Q: What surface of the target does this binder cover?

A: A helical stretch, the loops around it and the edge of a neighbouring strand, all on a halobacterial output domain-containing protein from Haloterrigena. Every structure and binding change here is a computed prediction, not an observation.

Q: The target sequence is: MLEQRMSNTSRSIETAVSTKLVQRVAAVTDQTVTELPPLYETIDPEALDAVIDSAATDESSLKVQFTYSGCQISVSGAGAVRIERDGC

The starting minibinder, 70 residues long, is: DDNEEAERKLRRLLLLLKRKMLESGRPRSPFPLIIWFEDPNGEEFIVVAFYDPKKKDLLFYDENGEEIPV

The predicted pose of the binder on its target:
């Protein structure tokens, strides 16, 4: 039978900042992702991902800050997601 | 000039953001987004974005409250 080492789907390359954001908020608030309000009501996930990627291409520093699910969120051009501990 | 290049990059990012957010056609609540932008030469911009549900448009303002046309 074939070895599946290289086909391990846990090696996702598509770790978009929007996906990390939702997962981080779910973890911080001790909720499942389905319990959170949809991210698109705050910011379109594709728009956020596209803007972050474009800034990285231009070697510019970009930070987008907003409130999501009662938390203060900061997303930077390196794809770092920060949730202000006091902002939840 | 470095300022002109930085402004061009910022406007491109803002246009990309606007296009993507308006393409979805989904309902949006009014909310501020704070966008901090710095180009490699250290020129800094702060932009506040608001969605206007009556106009169904994303509007941008600089830190002085003046609208940035995008």
């Amino acid at each position: 039978m074939l070895e599946q080492r290289m086909s391990n789907t846990s090696r996702s390359i598509e770790t978009a900042v929007s996906t990390k954001l939702v997962q981080r908020v779910a973890a911080v608030t001790d909720q499942t992702v389905t319990e959170l309000p949809p991210l698109y009501e705050t910011i379109d996930p594709e728009a956020l991902d596209a803007v972050i990627d474009s800034a990285a291409t231009d070697e510019s520093s970009l930070k987008v800050q907003f409130t999501y699910s009662g938390c203060q969120i900061s997303v930077s051009g390196a794809g770092a997601v920060r949730i202000e501990r006091d902002g939840c | 000039d470095d300022n002109e290049e930085a402004e061009r990059k910022l406007r491109r990012l803002l246009l990309l953001l606007k296009r993507k957010m308006l393409e979805s056609g989904r309902p949006r609540s009014p909310f501020p987004l704070i966008i901090w932008f710095e180009d490699p030469n250290g020129e800094e911009f702060i932009v506040v974005a608001f969605y206007d549900p009556k106009k169904k448009d994303l509007l941008f303002y600089d830190e002085n409250g003046e609208e940035i046309p995008v």

How do they meet?

A: The binder's first helix lies against the target's helical surface, while its first strand pairs with the target's strand through backbone hydrogen bonds. Each round makes swaps in the binder, always working from the best design so far.

Q: Round one pairs R26F with D39L. Loop residue Arg26 rests against target Tyr40, and strand residue Asp39 grazes target Ser60. Does the variant retain less affinity?

A: Yes, it is predicted to retain less, so the starting design stays. Neither new side chain keeps a steady hold on the target. Losing the Tyr40 contact may contribute.

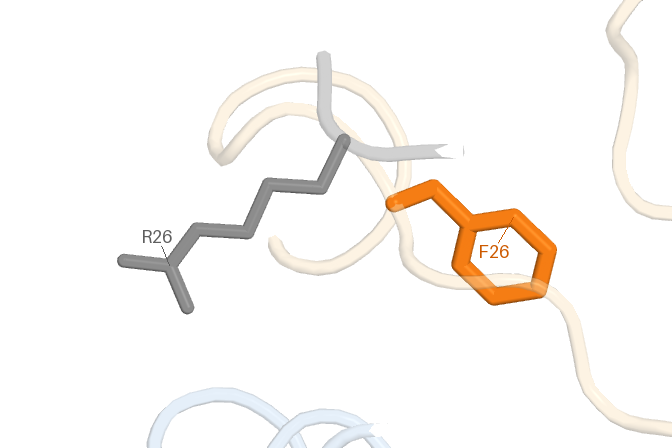
R26F is shown with the old binder overlaid on the new pose, old side chain gray and new orange; target residues, blue elsewhere, are too distant to appear. Dashes in these pictures mark polar contacts in a single prediction; a bond that most other predictions lack is treated as absent in the text.

Q: R12M and L17V alter the helix, where Arg12 forms a salt bridge with target Asp58 and Leu17 touches target Ala47 and Val51. Is this variant worse at binding?

A: Yes, it is predicted to be worse, and is dropped. Met12 has no lasting contact, and Val17 reaches only Val51. Binder Leu13 trades target Ser54 and Ala55 for Leu62, while binder Leu16 loses Val51. The missing charge and shorter side chain may unsettle the helix's fit.

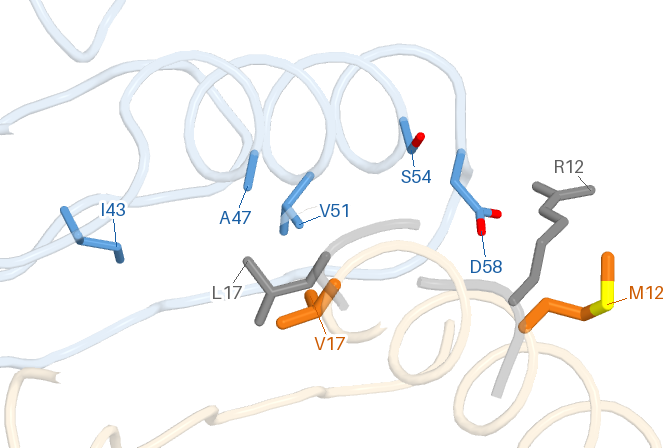
L17V and R12M appear with target Ile43, Ala47, Val51, Ser54 and Asp58.

Q: Take R26Q with E38D. Arg26 leans on target Tyr40, and strand residue Glu38 pairs with the backbone of target Ser61. Is affinity likely to rise or fall?

A: It is expected to fall, so neither swap is kept. Asp38 preserves the backbone bond, but Gln26 finds no steady partner. Both replacements of Arg26 give up Tyr40, a plausible shared cost.

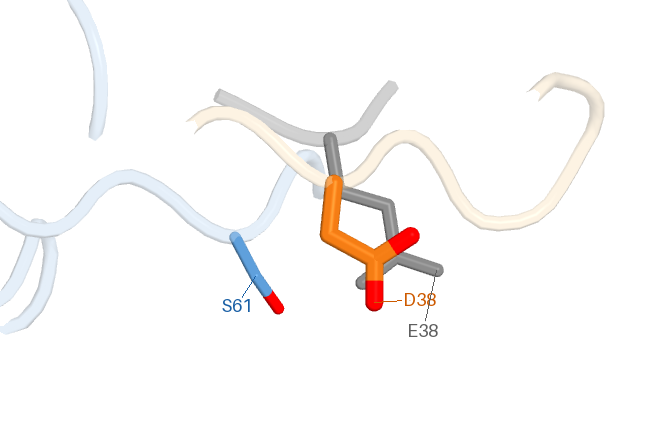
E38D is shown beside target Ser61.

Q: In the strand, Leu33 nestles against target Ile43 and Phe66, and Ile34 pairs with the backbone of target Gln65. Is binding preserved, improved or reduced after L33S and I34F?

A: Greatly reduced, by prediction, and the pair is discarded. Phe34 keeps the pairing, and binder Ser29 gains a hydrogen bond to the backbone of target Glu41, but Ser33 only skims Ile43, Gln65 and Phe66. Small, polar serine probably covers that hydrophobic patch poorly.

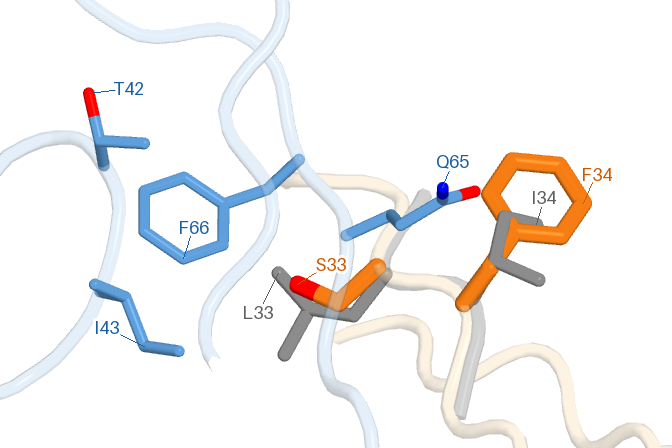
L33S and I34F appear with target Thr42, Ile43, Gln65 and Phe66.

Q: What about I35P with P40G? Strand residue Ile35 brushes target Leu62 and Lys63, and loop residue Pro40 sits against target Glu59. Is less affinity retained?

A: Yes, far less is predicted, so neither carries forward. The binder cannot be placed reliably, leaving its contacts unknown. Proline lacks a backbone amide hydrogen and may disrupt the strand, while glycine may loosen the loop.

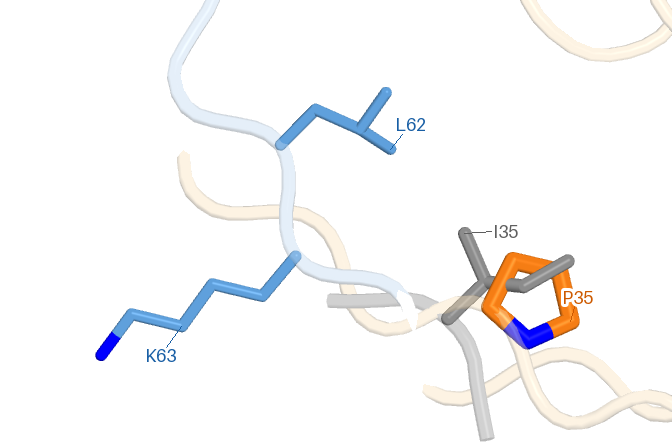
I35P is shown with target Leu62 and Lys63.

Q: S24R and F37E replace helix residue Ser24, lightly touching target Asp44, and strand residue Phe37, lying against target Ser60 and Leu62. Is binding worse?

A: Yes, far worse in the prediction, and both are dropped. Arg24 makes salt bridges with target Asp44 and Glu46, but Glu37 merely grazes target Ser61 and Leu62. Replacing aromatic packing with a charge beside leucine probably costs more than the bridges repay.

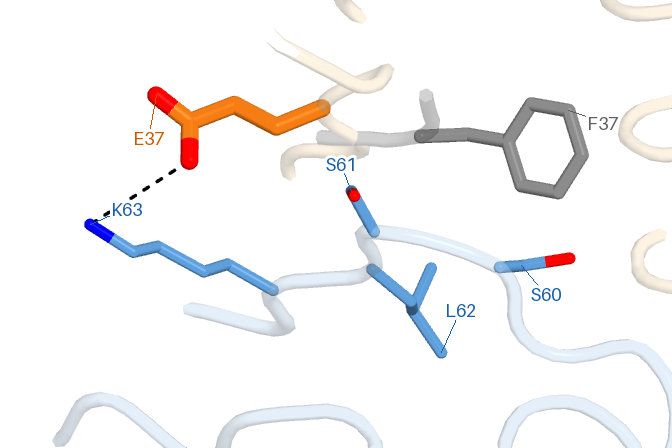
F37E appears with target Ser60, Ser61, Leu62 and Lys63.

Q: Consider R12Y and I35D. Arg12 bridges to target Asp58, and Ile35 just reaches target Leu62 and Lys63. Is a gain or loss of affinity likely?

A: A large loss is predicted, with no dependable bound arrangement, so the starting design stays. Ile35 may support the fold or nearby packing in a way charged aspartate cannot, though tyrosine also removes Arg12's charge.

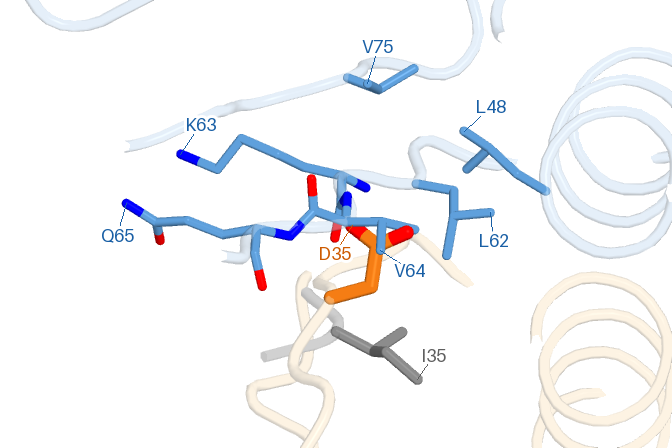
I35D, overlaid on the earlier pose, appears with target Leu48, Leu62, Lys63, Val64, Gln65 and Val75.

Q: Helix residue Lys9 lies against target Asp58 and hydrogen-bonds to its backbone, while Ile34 pairs with target Gln65. Do K9N and I34V preserve, improve or reduce binding?

A: They reduce predicted binding and are set aside. Val34 keeps the backbone bond, whereas Asn9 hardly reaches Asp58. That suggests a long, positive side chain suits this acidic spot.

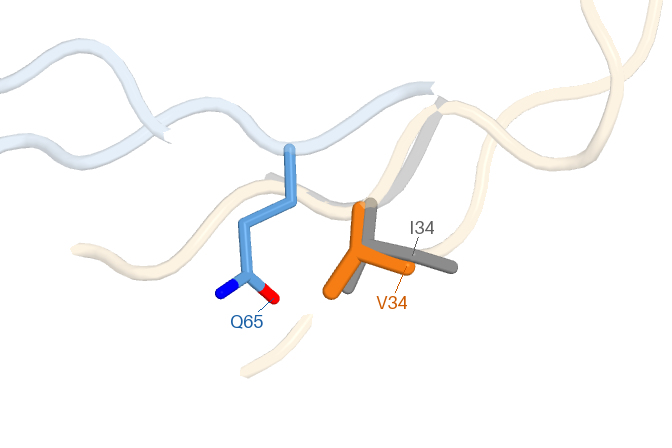
I34V is shown beside target Gln65.

Q: Next come K20V and F37W. Helix residue Lys20 covers target Ala47 and Ala50, and Phe37 meets target Ser60 and Leu62. Does the variant hold less affinity?

A: Yes, much less as modelled, and it is dropped. No trustworthy placement emerges, so contacts cannot explain the loss. Valine is less suited to helices and tryptophan may crowd the interface, but both are conjectures.

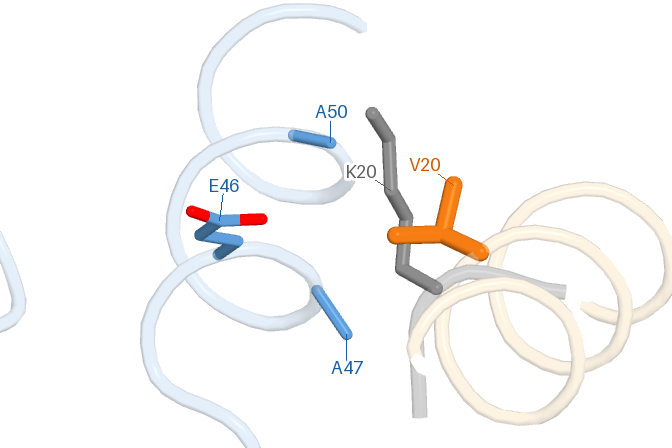
K20V appears with target Glu46, Ala47 and Ala50.

Q: With L13F and E38Y, helix residue Leu13 starts against target Ser54 and Ala55, and Glu38 pairs with target Ser61. Is the variant a worse binder?

A: Yes, it is computed to be far worse, so neither swap stays. Phe13 touches target Ala55 and Asp58, Tyr38 adds packing to its backbone bond with Ser61, and binder Arg26 loses target Tyr40. The ring at position 13 may be too bulky, though the contacts do not clearly explain so large a drop.

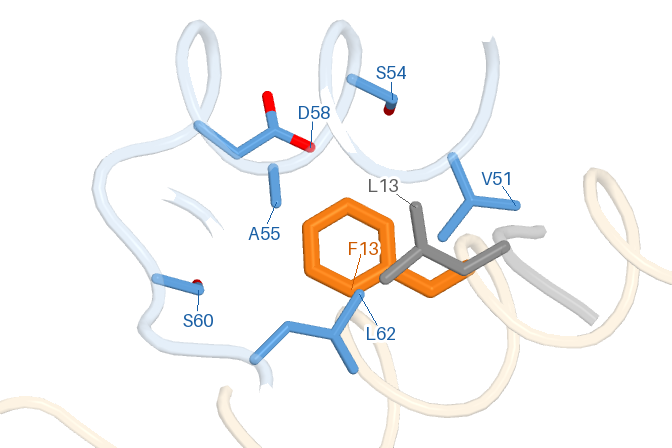
L13F is shown with target Val51, Ser54, Ala55, Asp58, Ser60 and Leu62.

Q: R28F and P32L change the loop, where Arg28 brushes target Tyr40 and Pro32 skims target Gln65 and Phe66. Is affinity likely gained or lost?

A: Likely neither; predicted affinity roughly holds, and the starting design remains the best design so far. Phe28 settles against target Tyr40 and Asp44, Leu32 stays marginal, and binder Leu33 gains target Val64. Binder Arg12 loses its bridge to target Asp58, so gains and losses may cancel.

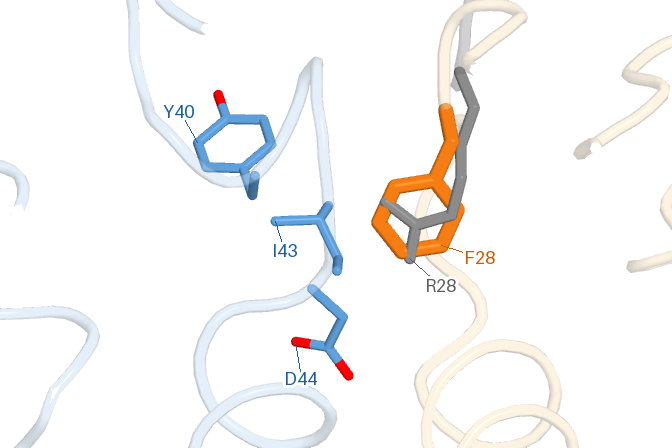
R28F appears with target Tyr40, Ile43 and Asp44.

Q: Ser24 grazes target Asp44, and Leu33 covers target Ile43 and Phe66. Following S24N and L33Q, is binding preserved, improved or reduced?

A: Predicted binding is sharply reduced, and the pair is discarded. The binder has no reliable position. As with serine, a polar residue at position 33 probably suits the hydrophobic patch badly, although neither swap occurs alone.

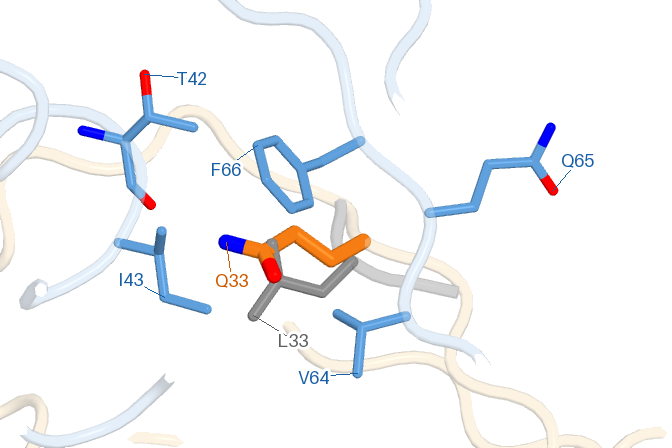
L33Q, overlaid on the earlier pose, appears with target Thr42, Ile43, Val64, Gln65 and Phe66.

Q: K20F and I35S replace Lys20, against target Ala47 and Ala50, and Ile35, faintly touching target Leu62 and Lys63. Does less affinity remain?

A: Yes, far less is expected, and both are dropped. The bound arrangement is uncertain, as it is with proline or aspartate at position 35. This hints that Ile35 matters structurally despite its light contact, though each case includes another swap.

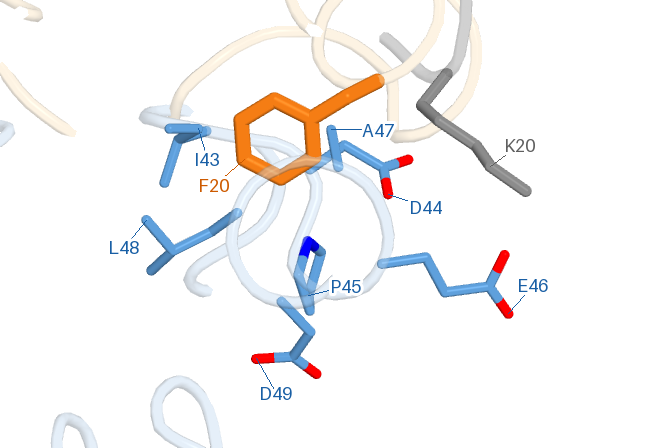
K20F, overlaid on the earlier pose, is shown with target residues Ile43 through Asp49.

Q: How about R12P with E38Q? Arg12 has its salt bridge to target Asp58, and Glu38 its backbone bond to target Ser61. Is binding worse?

A: Yes, predicted binding is worse, so neither is kept. Gln38 maintains the bond, but Pro12 makes no steady contact. Binder Leu13 gains target Leu62, and binder Pro40 gains target Ser60. These apparently fail to offset the missing bridge or a proline's strain on the helix.

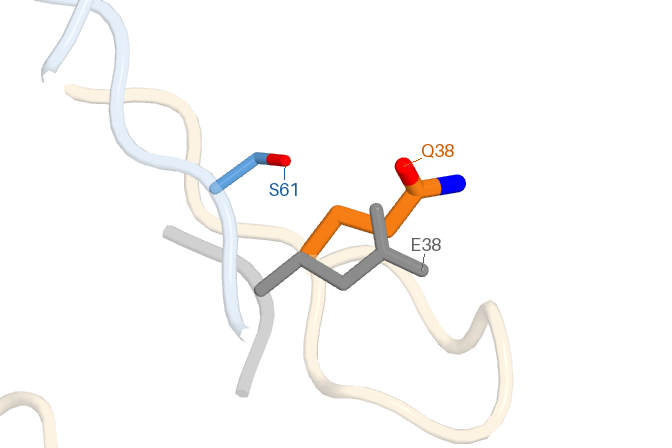
E38Q is shown beside target Ser61.

Q: L33V and I34N revisit Leu33, on target Ile43 and Phe66, and Ile34, paired with target Gln65. Should affinity rise or fall?

A: It is predicted to fall, leaving the starting design in place. Both new residues keep those contacts, but binder Arg12 loses its bridge to target Asp58 and binder Arg26 loses target Tyr40. The loss is milder than with polar residues at position 33, perhaps because valine still covers the patch.

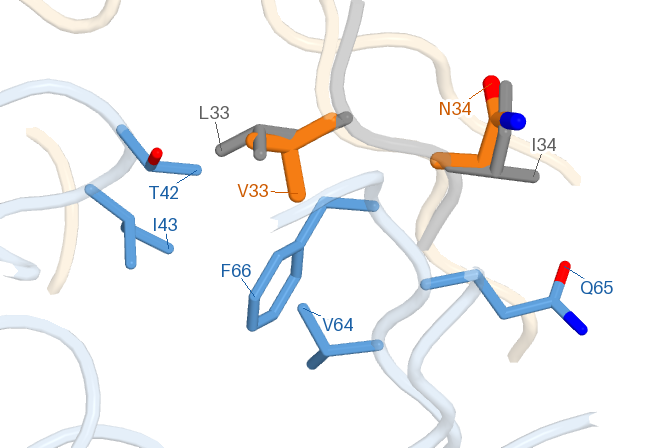
L33V and I34N appear with target Thr42, Ile43, Val64, Gln65 and Phe66.

Q: In the loop, Arg28 grazes target Tyr40, and Phe31 has no steady target contact. Do R28K and F31S preserve, improve or reduce binding?

A: They improve predicted binding, and both carry forward into the new best design so far. Ser31 hydrogen-bonds to the backbone of target Thr67, and Lys28 brushes target Glu41. Binder Leu13 gains target Val51, and binder Pro27 gains target Thr42. Trading an unengaged ring for a small hydrogen-bonding group may seat the loop better, but neither swap can take sole credit.

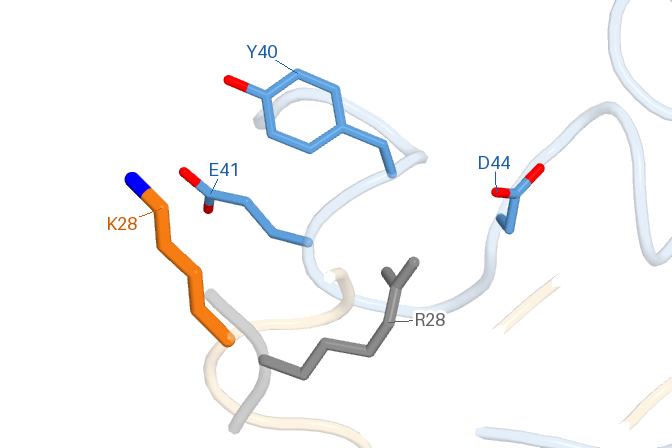
R28K is shown with target Tyr40, Glu41 and Asp44.

Q: On that design, Leu13 touches target Val51, Ser54 and Ala55, and Phe37 meets target Ser60 and Leu62. Do L13Q and F37R leave less affinity?

A: Yes, far less by prediction, so both are discarded. Gln13 only skims its surroundings, and binder Pro27 loses target Thr42. Arg37 still touches Ser60 and Leu62 and adds a salt bridge to target Asp58. Polar groups seem poor substitutes for hydrophobic packing here.

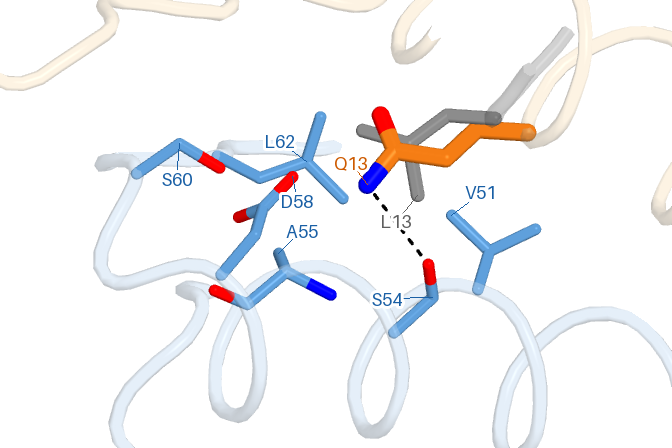
L13Q appears with target Val51, Ser54, Ala55, Asp58, Ser60 and Leu62.

Q: Now take K9R and W36F. Here Lys9 simply rests against target Asp58, while strand residue Trp36 pairs with the backbone of target Lys63 and lies against Lys63 and Gln65. Is the variant worse at binding?

A: No, it is predicted to be better, and both swaps are kept. Arg9 retains the packing and adds a salt bridge with Asp58 and a hydrogen bond to its backbone. Phe36 preserves tryptophan's contacts. Binder Leu13 trades target Ser54 for Leu62, binder Pro40 gains target Ser60, and binder Pro27 loses target Thr42. Arginine's reach and multiple hydrogen-bond donors may explain the gain, though the smaller ring could contribute.

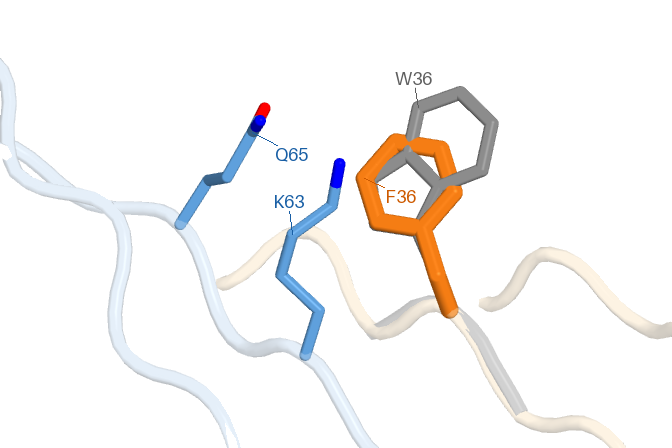
W36F is shown with target Lys63 and Gln65.

Q: Which design is best overall?

A: The one carrying K9R, R28K, F31S and W36F. It is predicted to bind far better than the start, with a confidently modelled interface. Its sequence is: DDNEEAERRLRRLLLLLKRKMLESGRPKSPSPLIIFFEDPNGEEFIVVAFYDPKKKDLLFYDENGEEIPV

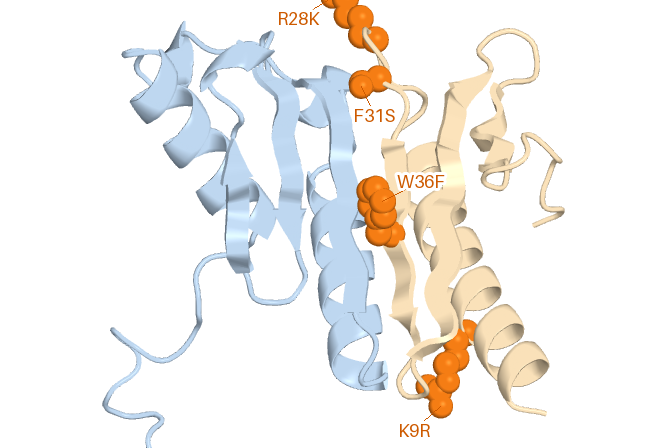
The whole final complex shows the target in pale blue and the binder in pale orange, with side chains that differ from the start as orange spheres.

Q: What does this target want from a binder?

A: The swaps come in pairs, so preferences at single positions are inferences. On the binder's helix, the predictions favor a long, positive Arg9 facing target Asp58, and leucines at 13, 16 and 17 around target Val51. Binder Lys20 covers target Ala47 and Ala50, and binder Met21 meets target Ile43. In the loop, they favor small, polar Ser31 beside target Thr67, together with Lys28, which joins Ser29 in backbone bonds to target Glu41.

Along the strand, they favor intact backbone pairing from binder positions 34, 36 and 38 to target Gln65, Lys63 and Ser61. Hydrophobic binder side chains accompany that pairing: Leu33 on target Ile43 and Phe66, Ile35 as a likely structural support, and phenylalanines at 36 and 37.

The predictions disfavor polar or charged residues at binder positions 13, 33, 35 and 37, larger aromatic side chains at 13 or 37, and proline within the helix or strand. Added salt bridges do not appear to make up for lost hydrophobic packing.